# Fitting a minibinder to the helical surface of GrpE

The surface this binder covers lies mostly along the helices of Protein GrpE from Nitrososphaerota, where nonpolar side chains sit among charged and polar neighbours. Our 66-residue minibinder meets it with its second and third helices. Every structure and binding verdict here comes from computation, and none from experiment.

Target: MNYMSENEDPTNEENNELIDNPGKTDDQTKKLEEENSDLKDKWQRALADYQNLERRTQVEISQRVSSKTNDLLLNFINIYEDFVRAENSLSKEKIDTSGIIAVIKNMENLLAENNIKPIDAIGEIFDPQLHEAVSMVVDDTLDEGTITQEVSKGYISGKAILKPSKVIVSKK

Starting binder: SIEEGIEGLSPEQRRRFEELYEYVYDNLYERYRENYDDDDDDDLETFEEAEALLEIFFEMVIEAMQ

The two are predicted to dock like this:
């Protein structure tokens, strides 16, 4: 299709440019129209690719922000627990810890204001949505699946688990 | 800043502050070393943000000790 014959009838028609032009002009017009259509298709594909890239980029940014926020919350929780442990140690040595207690209280208020709460564990029935069982103990006096020990404290932000409690559960 | 804030503490208060700071910072740094790749810019940024958070809380400790 790229051609229409460039043939002209240079016959006894005296190399009429009209003959050259009518057939050639139709071929050149069809070629230009095909090139225009191809360019339009390429442009439309490029536009669609750009729009798809833009949408995926927005989703990836949103997912990265959420993951980063959880990392910061877990770092905050770890620092909070370090302060609590340090306060307990100093308090046992009868050192005045009133300043540290004030900061711990502020940290607890910030956790509560952001709907971050420790997951209840000891004495509760094991729930795989909230807890991770790392071991079991035999205890005939407890209902099956009662949490007997908290190995690691878990935290929940609203309905989202930041990390589960690691627990030891009873078995008959 | 922490350097400026500790100038207002008694020698005993400063010693206790420095012990607490070292304990919390060492734990933060150890968790970073164990769980993150130093060559990963995102991991380094996360550690630097945690350091900034730690500094804010220790400024609050200084204020509470005065």

Each mutant is built on the running best, initially this starting design, and compared with it.

## R31Y and T46W

Is it worth putting R31Y and T46W into the binder?

Prediction: Probably not; binding is expected to fall sharply. Binder Arg31 forms a salt bridge with target Asp82 and rests against Asn78, while binder Thr46 hydrogen-bonds to target Lys68. The mutant has no reliable bound arrangement. The lost charge or the added bulk could be responsible.

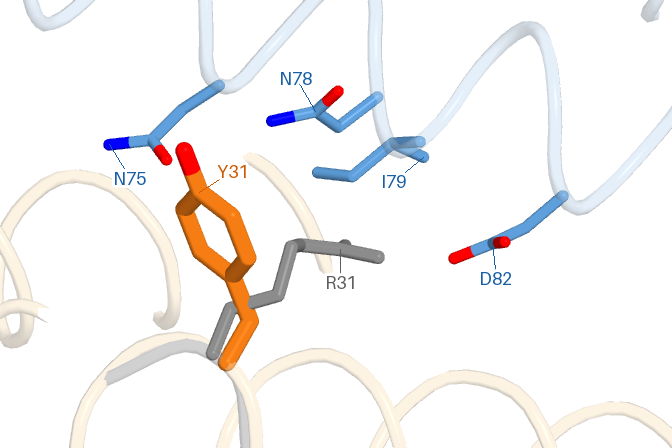
R31Y overlaid on the earlier pose, with the old side chain gray, the new one orange, and target Asn75, Asn78, Ile79 and Asp82 blue. Each close-up shows one of several predicted models, with close polar atoms joined by dashes; the text counts only contacts that most of the models share.

## L54F and F58L

If you try L54F with F58L, what do you anticipate?

Prediction: A steep decline. On binder helix 3, Leu54 grazes target Ile79 and Phe58 lies against target Phe83. Swapping them leaves no convincing complex, suggesting that the placement of bulk matters even when composition is preserved.

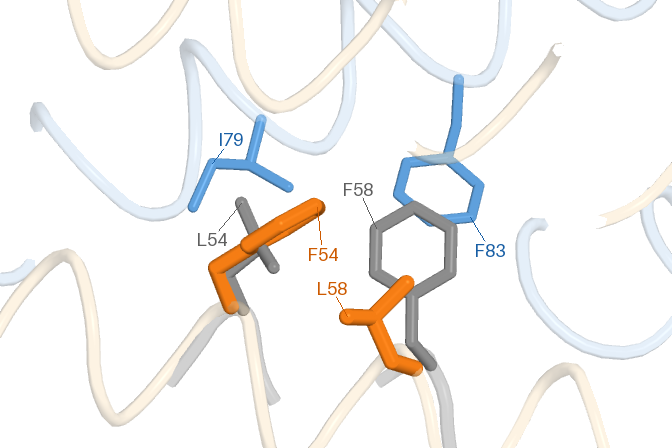
L54F and F58L overlaid on the earlier pose, beside target Ile79 and Phe83.

## E22D and F57L

What is the expected outcome of E22D with F57L?

Prediction: Probably improved binding, so both changes carry forward. Binder position 22 makes no lasting contact either way. Binder Phe57 touches target Phe76 and Met107, whereas leucine touches Phe83 and Met107. Binder Leu54 also settles against target Ile79, although binder Asp42 loses its salt bridge to target Arg64. Leucine may fit this nonpolar patch better, but neither change is tested alone.

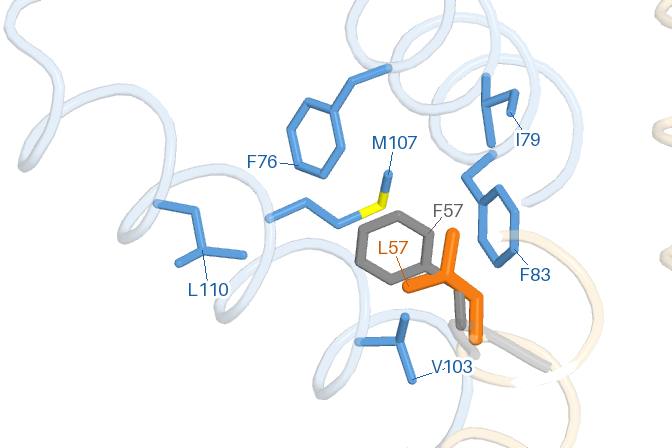
F57L among target Phe76, Ile79, Phe83 and Met107.

## V24A, Y36W and A64G

Do V24A, Y36W and A64G weaken or strengthen the association?

Prediction: They weaken it greatly. Beforehand, binder Val24 meets target Phe83, the binder's loop residue Tyr36 brushes target Asn75, and binder Ala64 sits against target Gly99. Afterwards the binder cannot be placed with confidence. Reduced packing, a bulkier loop or glycine's tendency to loosen helices might each contribute.

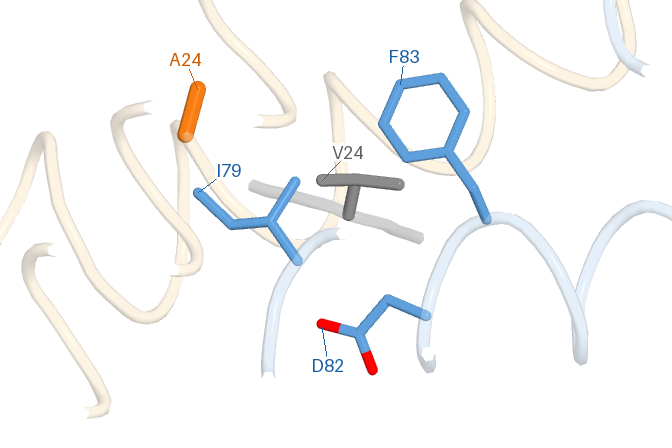
V24A overlaid on the earlier pose, near target Ile79, Asp82 and Phe83.

## Q13N

Would Q13N make a stronger or a weaker candidate?

Prediction: Stronger, it seems, and it becomes the running best. Neither amide at this helix 2 position holds a steady contact, so the effect appears indirect. Elsewhere, binder Val24 gains contact with target Asp82, binder Met65 reaches target Ile100, and binder Asp42 regains its bridge to target Arg64.

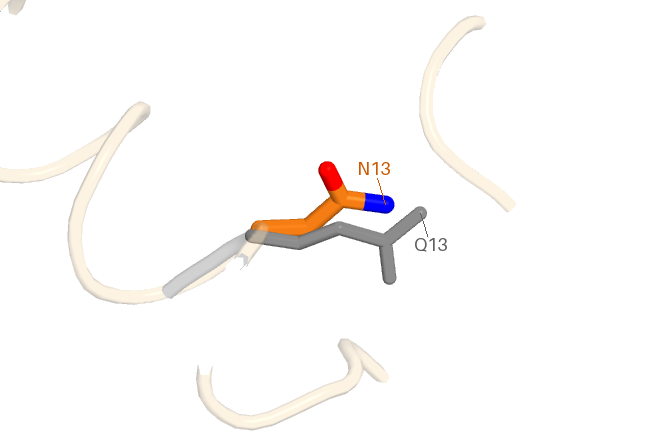
Q13N, with no target residue near enough to draw.

## E19A, D41P and E49L

Are E19A, D41P and E49L worth making?

Prediction: Probably not; modelled binding drops steeply. Binder Glu19 only skims target Leu90, and neither Ala19 nor either residue at binder position 41 holds a contact. Binder Leu49 still touches target Leu72 but gives up glutamate's salt bridge to Lys68. Binder Tyr23, Val24 and Met65 also lose some packing. The missing bridge may matter, as may proline's strain on helix 3.

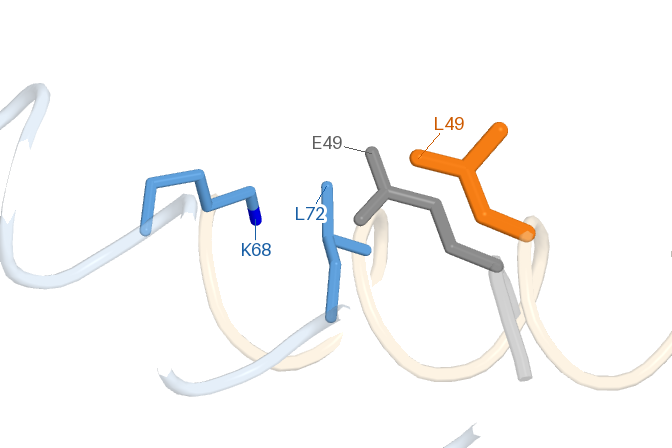
E49L beside target Lys68 and Leu72.

## Y23F

What would you anticipate from Y23F alone?

Prediction: A large decline. Both rings, on binder helix 2, lie against target Asp82, Arg85 and Ala86, but only tyrosine hydrogen-bonds to Arg85. The bridge from binder Asp42 to target Arg64 also disappears. In this sequence, the hydroxyl seems to help seat the binder.

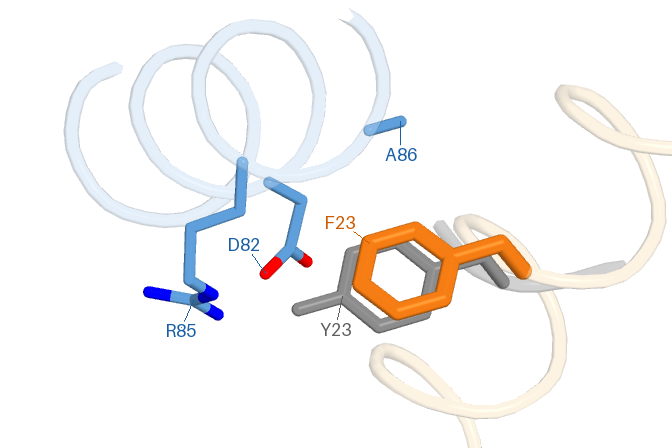
Y23F beside target Asp82, Arg85 and Ala86.

## Y23F and E49L

What outcome should we expect from Y23F plus E49L?

Prediction: Probably much diminished binding. The new side chains can supply neither the hydrogen bond to target Arg85 nor the salt bridge to target Lys68, and no dependable complex emerges. Removing a polar anchor from each contacting helix plausibly leaves the binder poorly aligned.

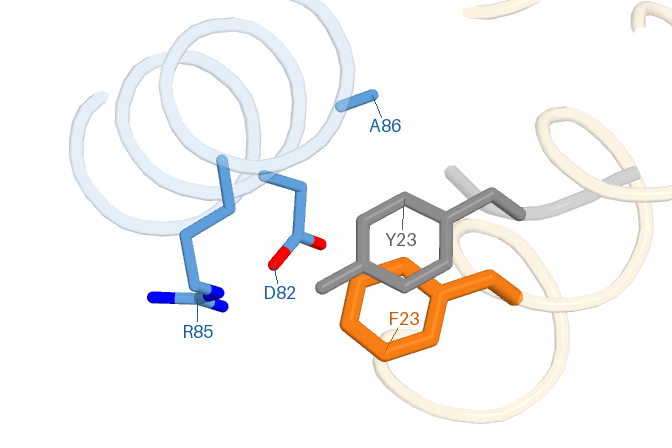
Y23F in the double mutant, with target Asp82, Arg85 and Ala86.

## L28N

Does L28N weaken or strengthen the association?

Prediction: It weakens it severely. Binder Leu28, on helix 2, lightly touches target Asn75, while asparagine hydrogen-bonds to target Asp82. However, binder Asn27 loses its own bond to Asp82, and binder Tyr23 loses both its packing there and its bond to target Arg85. The new bond seems to disrupt a more useful network.

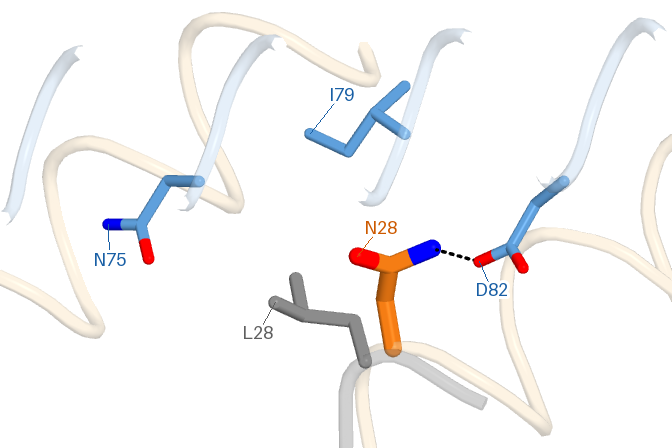
L28N near target Asn75, Ile79 and Asp82.

## T46P, L53T and A64D

Would T46P, L53T and A64D give a stronger or a weaker candidate?

Prediction: Far weaker, it seems. Along helix 3, binder Thr46 skims target Lys68, Asp71 and Asn75, binder Leu53 meets target Phe76, and binder Ala64 meets target Gly99. The mutant's placement is uncertain. Proline may distort the helix, threonine offers less nonpolar surface, and aspartate puts charge where a methyl group fitted.

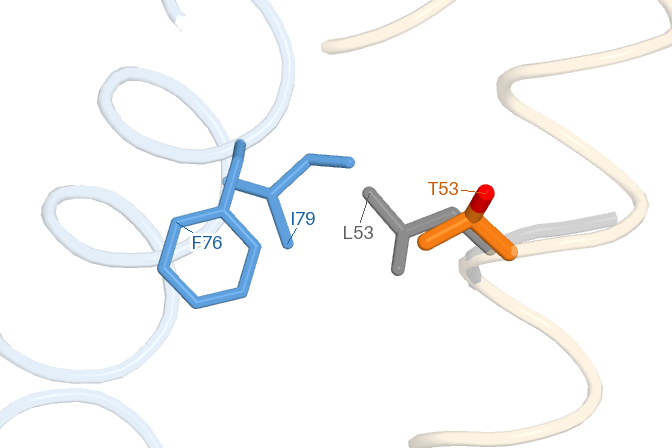
L53T overlaid on the earlier pose, beside target Phe76 and Ile79.

## E19M, E45T and L57R

Is the combination of E19M, E45T and L57R worthwhile?

Prediction: Probably not; a major loss of binding is expected. Binder Glu19 and Glu45 only graze target Leu90 and Lys68, respectively, but binder Leu57 nestles against target Phe83 and Met107. No trustworthy arrangement remains. Burying arginine's charge is the likeliest cause, though it is not isolated.

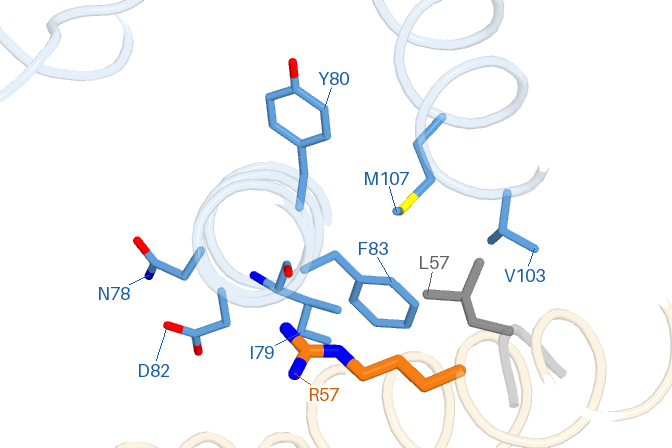
L57R overlaid on the earlier pose, among target Ile79, Phe83, Val103 and Met107.

## R31I, E45R and M60I

If you try R31I, E45R and M60I, what happens to binding?

Prediction: A sharp decline. Losing binder Arg31 removes the bridge to target Asp82, binder Arg45 may repel target Lys68, and branched isoleucine may not reproduce binder Met60's fit against target Asn106. Without a credible bound structure, these remain possibilities.

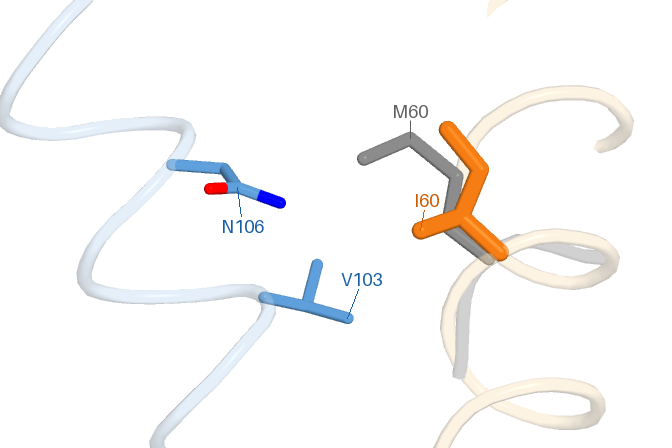
M60I overlaid on the earlier pose, near target Val103 and Asn106.

## T46A, L54D and M65H

What is the expected result of T46A, L54D and M65H?

Prediction: Probably far poorer binding. Binder Thr46 makes only glancing contacts, but binder Leu54 and Met65 cover target Ile79 and Ile100, respectively. The mutant finds no well-defined position, perhaps because aspartate and histidine are poor partners for those isoleucines.

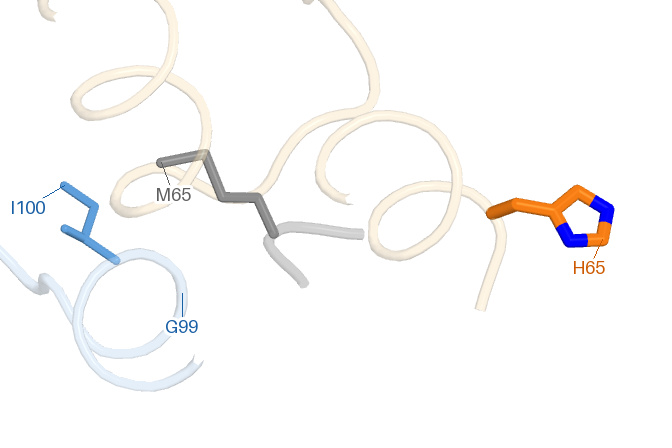
M65H overlaid on the earlier pose, beside target Gly99 and Ile100.

## R16A, Y23F and L53I

Do R16A, Y23F and L53I weaken or strengthen the association?

Prediction: They strengthen it, and all three carry forward. Binder Arg16 leans on target Ile95 and bonds to the backbone of Asp96; alanine merely brushes that region. Binder Ile53 touches target Phe76 more lightly than leucine does, and binder Phe23 keeps its packing without the bond to target Arg85.

The gains lie elsewhere: binder Arg15 bridges to target Glu93, binder Glu19 rests on target Leu90, and binder Thr46 makes a backbone hydrogen bond to target Asn75. Since Y23F alone fares badly, one or both companions may let the binder reseat so that the hydroxyl becomes dispensable.

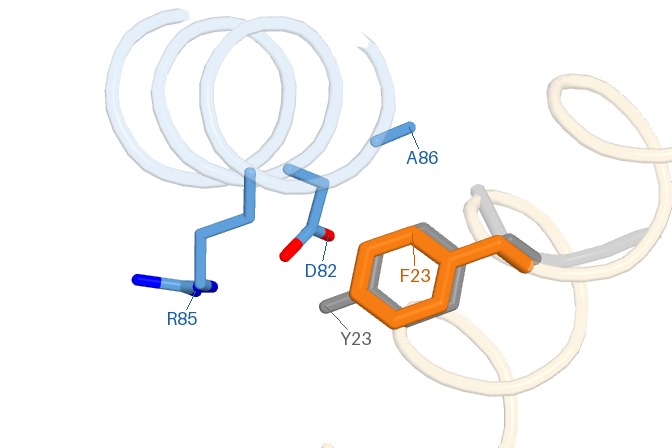
Y23F in the triple mutant, with target Asp82, Arg85 and Ala86.

## E48L

Would E48L be a stronger or a weaker candidate?

Prediction: Neither; it seems equivalent, so the running best stands. Neither side chain at this helix 3 position steadily engages the target. Binder Glu45 gains a bridge to target Lys68 while binder Glu49 slips off target Leu72, shifts that may offset each other.

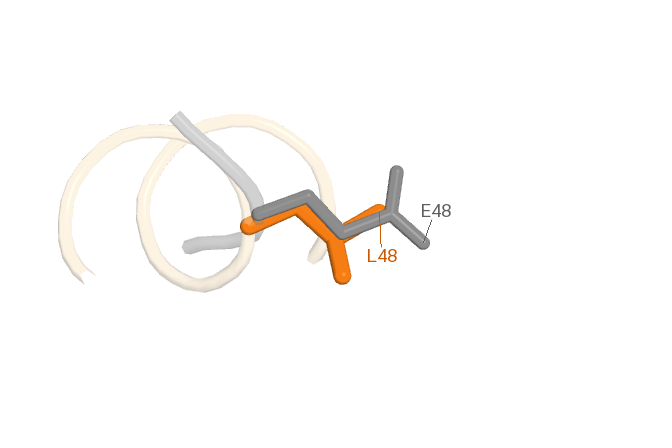
E48L, with no target residue near enough to draw.

## N13K, R15Y and V61I

Are N13K, R15Y and V61I worth adding?

Prediction: Not for binding; little change is expected, and they are not kept. Binder position 13 grazes target Asp96 either way. Binder Tyr15 replaces the salt bridge to target Glu93 with a hydrogen bond and also touches Ile95. Binder Ile61 keeps valine's contact with target Val103 and adds Phe83 and Ile100. The contacts do not explain why this extra packing brings no gain.

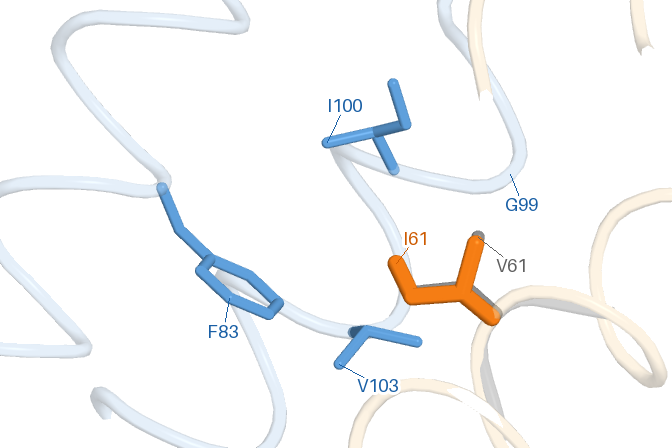
V61I among target Phe83, Gly99, Ile100 and Val103.

## What GrpE wants from a binder

The best design carries Q13N, R16A, E22D, Y23F, L53I and F57L. It has a confidently modelled interface and is predicted to bind far better than the start.

Final binder: SIEEGIEGLSPENRRAFEELYDFVYDNLYERYRENYDDDDDDDLETFEEAEAILEILFEMVIEAMQ

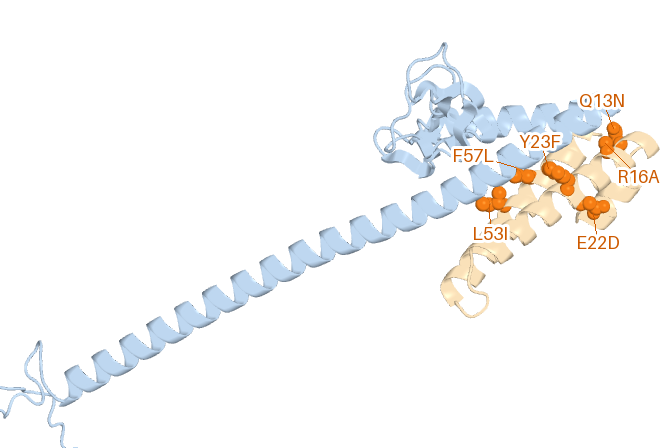
The final complex, with the target pale blue, the binder pale orange and side chains that differ from the start as orange spheres.

The predictions favor a nonpolar centre, with binder Leu20, Val24, Leu57 and Phe58 gathered around target Phe83. Binder Leu54, Val61 and Met65 extend it over target Ile79, Val103 and Ile100, respectively, and the binder's small Ala64 faces target Gly99. An aromatic ring at binder position 23 covers target Asp82, Arg85 and Ala86; whether it needs a hydroxyl depends on the surrounding sequence.

Around that centre, they favor matched polar partners: binder Asn27 and Arg31 for target Asp82, binder Glu49 for target Lys68, and a salt bridge or hydrogen bond from binder position 15 to target Glu93.

They disfavor a rival for target Asp82 at binder position 28. Less certainly, because those changes come in groups, they also disfavor charge at binder positions 54, 57 and 64, proline in helix 3, and removal of the binder's Arg31 or Glu49 salt bridge.